Q: What is the target, and where does the binder sit?

A: It is a DUF982 domain-containing protein from Phyllobacterium, possibly just one domain of it. The binder, a nanobody, is modelled against a largely helical surface where hydrophobic side chains lie among charged ones. Every structure and binding outcome here is computed, not measured.

Q: The target sequence is MRKYPFRSVTVATKEVGRYRTITSVEEAGEFLAHDWPAEKGRTHLKARIACLDVMEKAIGVSAAREAFIEAAKESDIYIQEER

The starting nanobody is QVQLQESGGGLVQPGGSLRLSCAASGSTSSIVAMGWYRQVPGKERELVATIYNDGDTSFADSARGRFTISRGNAKNTVYLQMNNLKPEDTAVYYCWSVNESNIDEKTWGQGTQVTVSS

Here is the predicted structure of the unmutated complex.
């Protein structure tokens, strides 16, 4: 079971036309670290740190979700999110 | 690796101010973020403030407006200026850093005690 679930965020992957739906902070952190399909920008770093801070229980899940969305938008891989 | 040394803790009256310092040594050129956590014994750590290598900062709600975080001239030292201190700010304050080479793990200092008491 993935830790710290959140309402989903869909992003592009390294394979053109393939998308991935992210549903937790743990999954977002793994995607940022291992599967990021674009150049890593300023907000990618901030999103990685936010995910780590949630895993240490220092901040809330919504902060990491918003940081992940911002990073996806900066890298132009953001597709949609569940409200 | 990176070593962190905090200083500046102590006893202060409510409404007072303290400035904490954190000096980083070792492999400091790859540090991408530094900041402060605090911990009251028996409670979970609380993020206080972060400063990124681009100069951006962020703060916990409890610290916003009262605390500032800044970097020294050589960028290996980080300062936490704490104003209008309250008894609930009493905690051990830990400096931390994140290196580009191992972003998954923070490096921690030994901590410095801040006590706000009459």
């Amino acid at each position: 079971m993935r830790k710290y679930p959140f309402r989903s965020v869909t992003v592009a992957t390294k394979e053109v036309g393939r998308y991935r739906t992210i549903t937790s902070v743990e999954e977002a952190g793994e995607f940022l670290a291992h599967d990021w399909p674009a150049e890593k920008g300023r907000t990618h770093l901030k999103a990685r740190i936010a995910c780590l801070d949630v895993m240490e229980k220092a901040i809330g899940v919504s902060a990491a979700r918003e940081a992940f969305i911002e990073a996806a938008k900066e890298s132009d891989i953001y597709i949609q999110e569940e409200r | 690796q990176v070593q962190l040394q905090e200083s500046g803790g102590g006893l202060v009256q409510p409404g007072g101010s303290l400035r904490l310092s954190c000096a980083a040594s070792g492999s400091t050129s790859s540090i991408v973020a530094m900041g402060w956590y605090r911990q009251v014994p028996g409670k979970e750590r609380e993020l206080v403030a972060t400063i990124y290598n681009d100069g951006d900062t962020s703060f916990a709600d409890s610290a916003r407006g009262r605390f500032t975080i800044s970097r020294g001239n050589a960028k290996n030292t980080v300062y936490l200026q704490m104003n209008n201190l309250k008894p609930e700010d009493t905690a051990v304050y830990y400096c931390w850093s994140v290196n580009e080479s191992n972003i998954d793990e923070k490096t921690w200092g030994q901590g410095t005690q801040v006590t706000v008491s009459s």

How are the replacements described?

A: Numbering runs sequentially along each chain, without an antibody scheme. Every replacement is in the nanobody, and each design is compared with the parent sequence, the best so far.

Q: The first design combines p.Ala33Ile, p.Asp54Ser and p.Ile103Ser. In CDR1, Ala33 grazes target Ile49; in CDR2, Asp54 forms a salt bridge with target Arg42; in CDR3, Ile103 rests against target Leu45 and Arg48. What happens?

A: Predicted binding is greatly reduced, and the nanobody cannot be placed reliably. Crowding at 33 or losses of charge and hydrophobic surface could contribute, but the replacements cannot be judged separately.

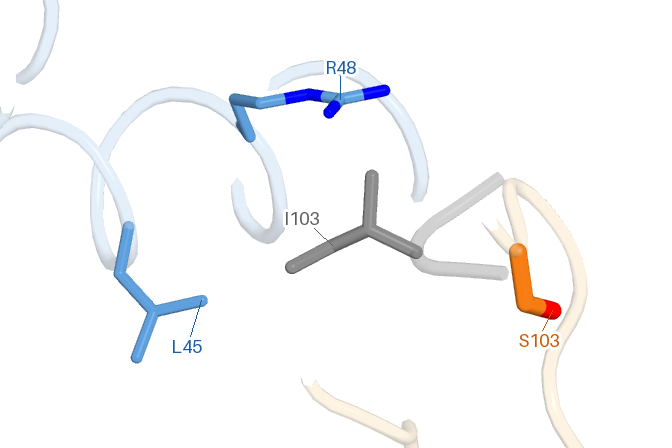
The p.Ile103Ser replacement, overlaid on the parent pose near target Leu45 and Arg48, with the old side chain gray, the new one orange and target residues blue. Each close-up shows one of several predicted models, with close polar atoms joined by dashes; the text goes by what most predictions agree on, which may be fewer bonds.

Q: What about p.Val32Trp, p.Asp56Gln and p.Lys106Tyr together? Val32 in CDR1 touches target Leu45, Asp56 in CDR2 pairs with target Arg42 and Lys46, and Lys106 in CDR3 pairs with target Asp53 and Glu56.

A: This is a far poorer predicted binder, again without a dependable pose. Removing charged partners while adding bulky rings may be too disruptive, though no single cause stands out.

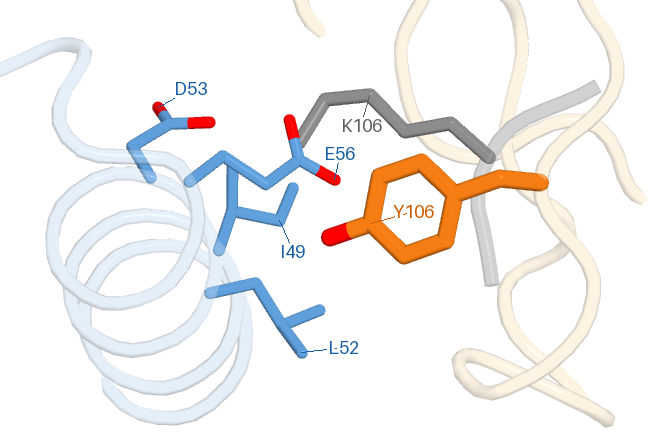
The p.Lys106Tyr replacement, overlaid on the parent pose near target Leu52, Asp53 and Glu56.

Q: Val98, in CDR3, has no consistent contact with the target. What does p.Val98Leu do?

A: It is predicted to strengthen binding greatly, and this design becomes the parent sequence. Leu98 lies against target Ile49 and Leu52, so its extra length probably buries hydrophobic surface that valine cannot reach. The nanobody's Tyr37 also gains packing with target Asp53 and Glu56, and its Tyr52 with target Leu45, while its Asp56 stops packing against target Lys46.

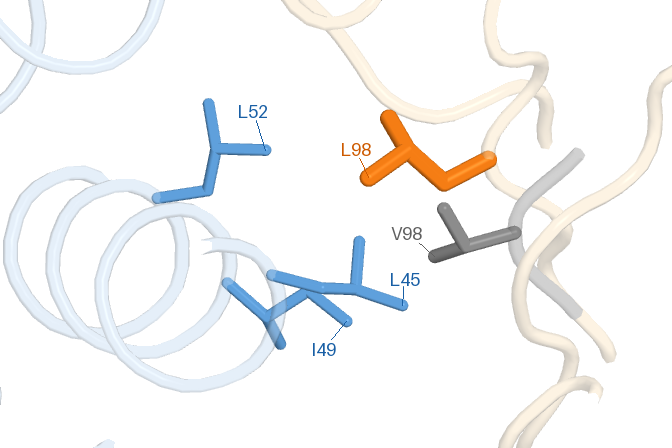
The p.Val98Leu replacement beside target Leu45, Ile49 and Leu52.

Q: And p.Val32Leu, where the valine leans on target Leu45?

A: Predicted binding is improved, and the replacement is carried forward. Leu32 has the same partner, so the gain may come from a snugger fit between aliphatic side chains.

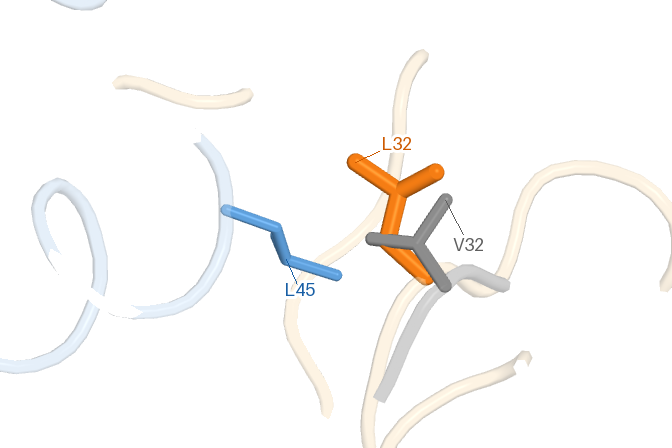
The p.Val32Leu replacement beside target Leu45.

Q: Next come p.Ser58Thr, p.Ile103Leu and p.Lys106Arg. Ser58, in CDR2, makes no lasting contact. Ile103 now touches target Ala33 and Arg48, with a backbone hydrogen bond to the latter, and Lys106 pairs with target Asp53. How does this fare?

A: Predicted binding is stronger, and all three enter the parent sequence. Thr58 still has no steady partner. Leu103 keeps target Ala33 and the backbone bond but gives up the Arg48 packing. Arg106 retains the salt bridge and also lies against target Leu52. Elsewhere, the nanobody's Asp104 loses its salt bridge to target Arg48 and gains packing with target His34, and its Trp108 leaves target Glu56. Arginine's combination of charge and reach may help, but the credit belongs to the set.

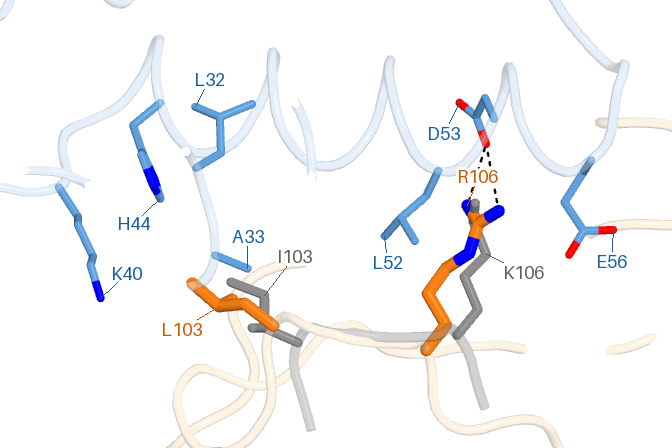
The p.Ile103Leu and p.Lys106Arg replacements, with target residues including Ala33, Leu52 and Asp53.

Q: Consider p.Asp54Asn, p.Leu98Pro and p.Asp104Ser. Asp54 pairs with target Arg42, and Leu98 covers target Ile49 and Leu52. Asp104, in CDR3, touches and hydrogen-bonds to target His34 and has a backbone bond to target Arg48. What is the result?

A: The combination is computed to be unfavorable. Asn54 touches and hydrogen-bonds to target Arg42, Pro98 meets target Leu45 and Ile49 but not Leu52, and Ser104 keeps only the His34 hydrogen bond. The nanobody's Glu100 gains a salt bridge to target Arg48, and its Leu103 reaches target Lys40 and Arg48. These gains apparently fail to offset the losses, perhaps including the uncovering of target Leu52.

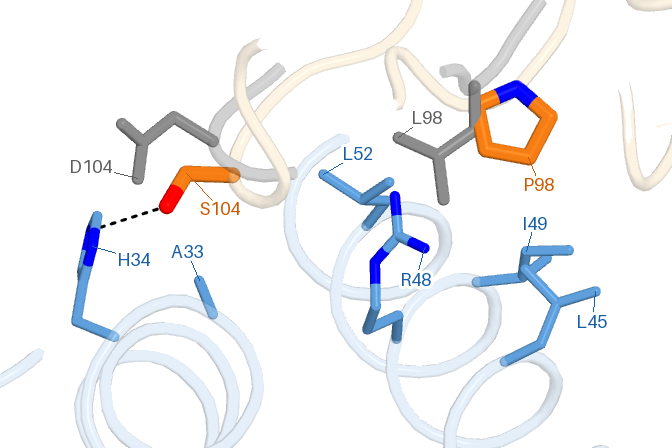
The p.Leu98Pro and p.Asp104Ser replacements, with target residues including His34, Arg48, Ile49 and Leu52.

Q: Tyr52 in CDR2 spans target Leu45, Lys46 and Ile49. How does p.Tyr52Trp compare?

A: It is a poorer predicted binder. Trp52 touches the same residues, so the contacts do not explain the drop; the larger ring may simply fit less well.

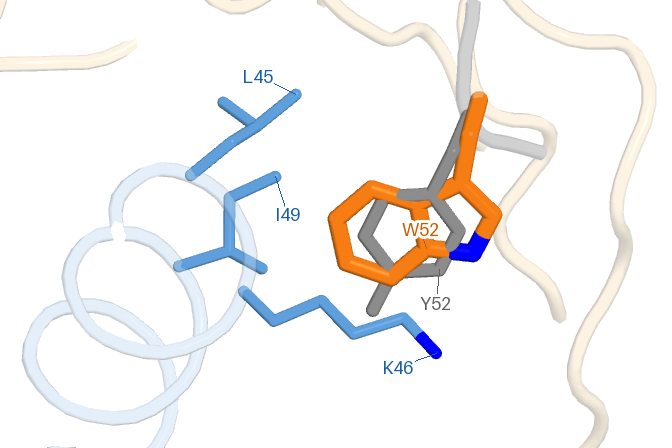
The p.Tyr52Trp replacement beside target Leu45, Lys46 and Ile49.

Q: Arg106 lies against target Leu52 and pairs with target Asp53. What follows from p.Arg106Met?

A: Predicted binding is much weaker. Met106 preserves the Leu52 contact but cannot form a salt bridge. Leaving the target's Asp53 without its positive partner is the likely cost.

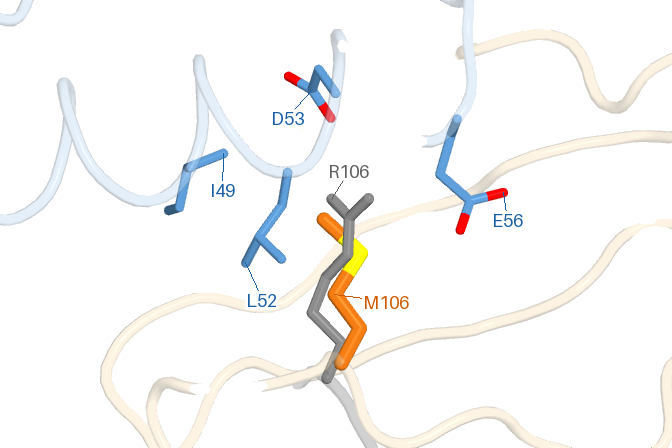
The p.Arg106Met replacement beside target Leu52, Asp53 and Glu56.

Q: And p.Arg106Ile, at the same position beside target Leu52 and Asp53?

A: It too is predicted to weaken binding sharply, and no trustworthy pose emerges. Like methionine, isoleucine offers the acidic patch no charge, which probably accounts for much of the loss.

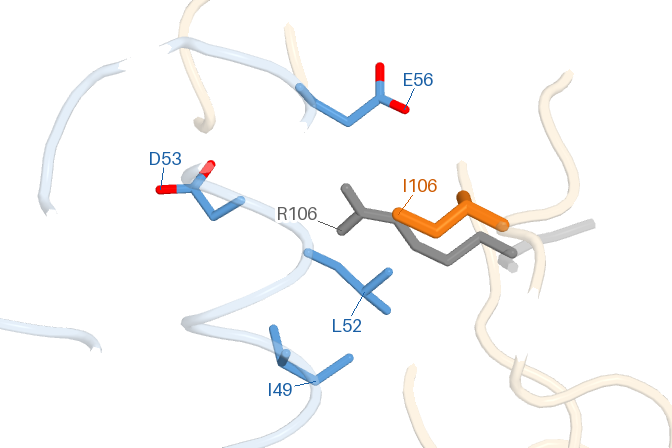
The p.Arg106Ile replacement near target Leu52, Asp53 and Glu56.

Q: Asn53 in the nanobody's CDR2 only brushes target Leu45. What about p.Asn53Ser?

A: Predicted binding is essentially unchanged, so the parent sequence stays. Ser53 has no regular contact, suggesting that the original one contributes little.

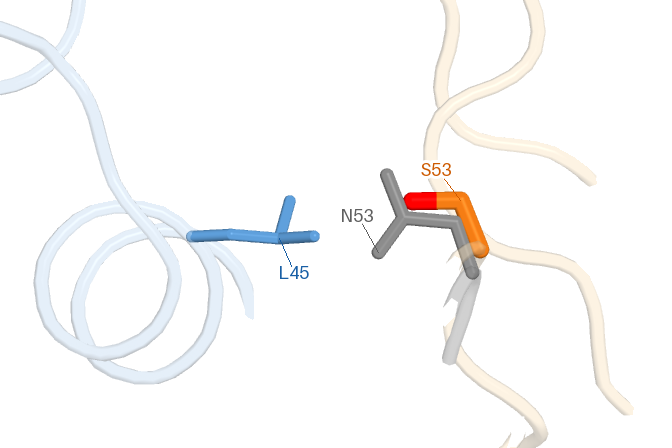
The p.Asn53Ser replacement near target Leu45.

Q: What does p.Asp54Gln do, given the salt bridge between Asp54 and target Arg42?

A: It leaves predicted binding about the same, and is not kept. Gln54 scarcely reaches the arginine, so that bridge seems dispensable, perhaps because water competes for both charges.

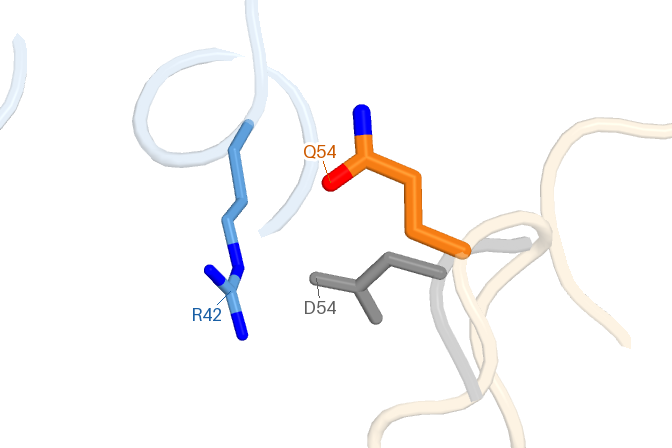
The p.Asp54Gln replacement near target Arg42.

Q: The nanobody's Asp56 now pairs with target Lys46. How does p.Asp56Phe fare?

A: It is computed to be roughly neutral, and Asp56 stays. Phe56 rests against target Arg42 instead, and that packing may make up for the lost salt bridge.

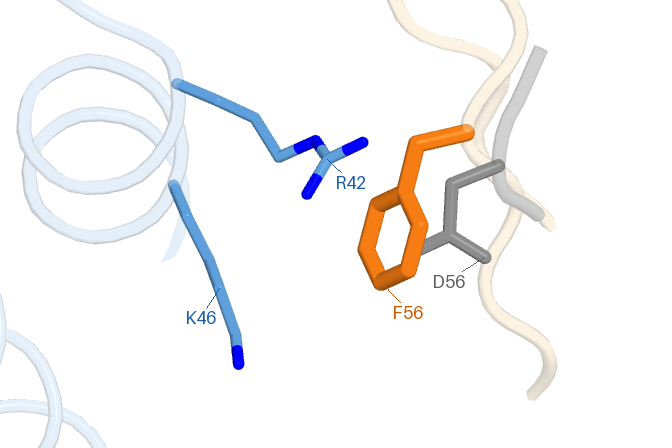
The p.Asp56Phe replacement beside target Arg42 and Lys46.

Q: And p.Asp56Leu, replacing the same partner of target Lys46?

A: Again predicted binding is about unchanged, as is the parent sequence. Leu56 also settles against target Arg42, so this position appears to need neither a charge nor a ring.

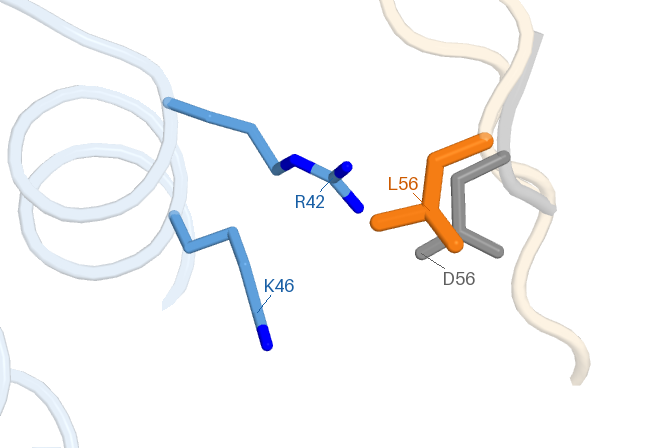
The p.Asp56Leu replacement beside target Arg42 and Lys46.

Q: Leu98 sits on target Ile49 and Leu52. What happens with p.Leu98Phe?

A: The design is a comparable predicted binder, and leucine is retained. Phe98 keeps both contacts and adds target Leu45 and Arg48. Covering Ile49 and Leu52 seems to be what counts, with little reward for reaching further.

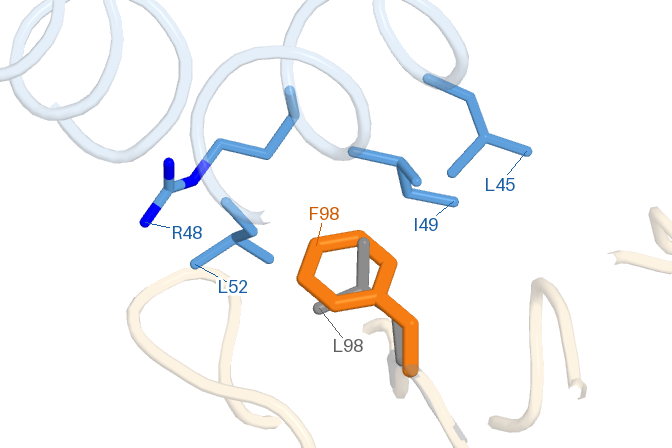
The p.Leu98Phe replacement beside target Leu45, Arg48, Ile49 and Leu52.

Q: What about p.Leu98Ile, at that same contact with target Ile49 and Leu52?

A: Predicted binding is reduced. Ile98 touches only Ile49, and the nanobody's Trp96 loses its own contact with that residue. Like valine, isoleucine branches close to the backbone, which may keep it from reaching target Leu52.

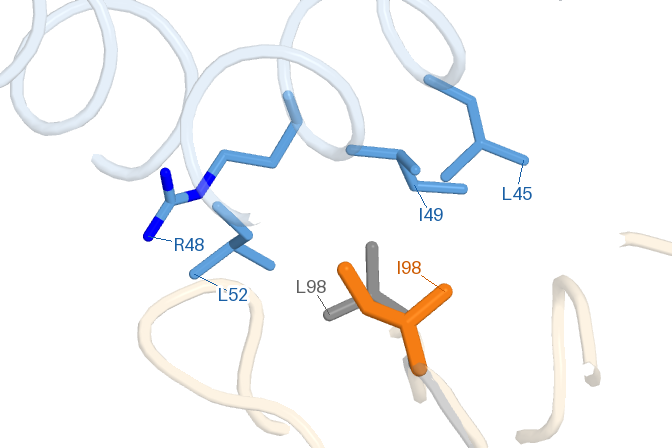
The p.Leu98Ile replacement near target Ile49 and Leu52.

Q: How does p.Arg106Trp turn out, given the arginine's contacts with target Leu52 and Asp53?

A: It is computed to be strongly unfavorable. Trp106 lies against target Ile49, Leu52 and Glu56, but the salt bridge is gone, and the nanobody's Trp96 no longer touches Ile49. Broader packing apparently cannot substitute for the charge.

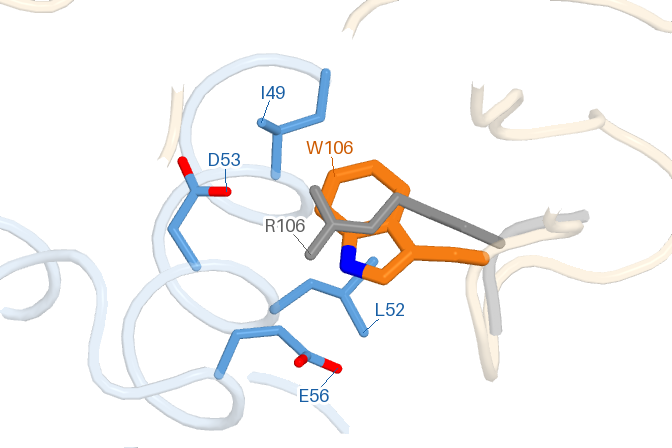
The p.Arg106Trp replacement beside target Ile49, Leu52, Asp53 and Glu56.

Q: The nanobody's Ala33 makes glancing contact with target Ile49. What does p.Ala33Asn do?

A: It is predicted to weaken binding. Asn33 presses against target Leu45 and Ile49, probably putting a polar amide where it is crowded or lacks hydrogen-bonding partners.

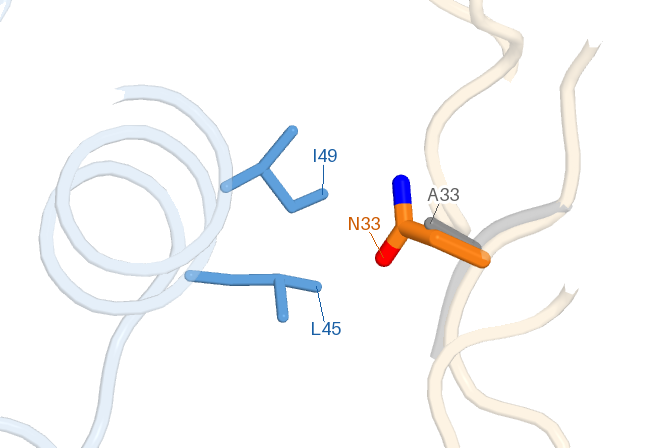
The p.Ala33Asn replacement beside target Leu45 and Ile49.

Q: Which design is best overall?

A: The one carrying p.Val32Leu, p.Ser58Thr, p.Val98Leu, p.Ile103Leu and p.Lys106Arg. It is a far better predicted binder than the start, with a confidently modelled interface.

Its sequence is QVQLQESGGGLVQPGGSLRLSCAASGSTSSILAMGWYRQVPGKERELVATIYNDGDTTFADSARGRFTISRGNAKNTVYLQMNNLKPEDTAVYYCWSLNESNLDERTWGQGTQVTVSS

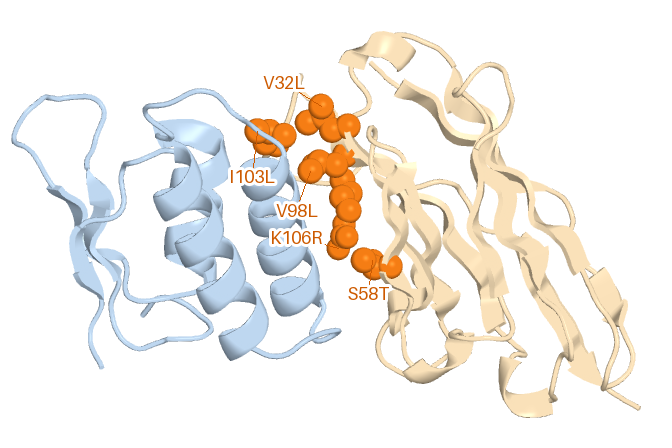
The final complex, with the target pale blue, the nanobody pale orange and side chains that differ from the start as orange spheres.

Q: What does this target want from a binder?

A: The predictions favor hydrophobic cover for target Leu45, Ile49 and Leu52. In the nanobody, that means leucine at 32, tyrosine at 52, and leucine or phenylalanine at 98, alongside Trp96. They also favor a positive side chain at 106, facing target Asp53.

Around this core, the nanobody's Leu103 and Asp104 meet target Ala33, His34 and Arg48. Its framework Tyr37 hydrogen-bonds to target Asp53 and its Glu44 pairs with target Lys57, though the individual worth of these contacts is untested. Nanobody positions 53, 54 and 56 tolerate the single replacements tried.

The predictions argue against an uncharged residue at 106, valine or isoleucine at 98, tryptophan at 52, and asparagine in place of the small alanine at 33.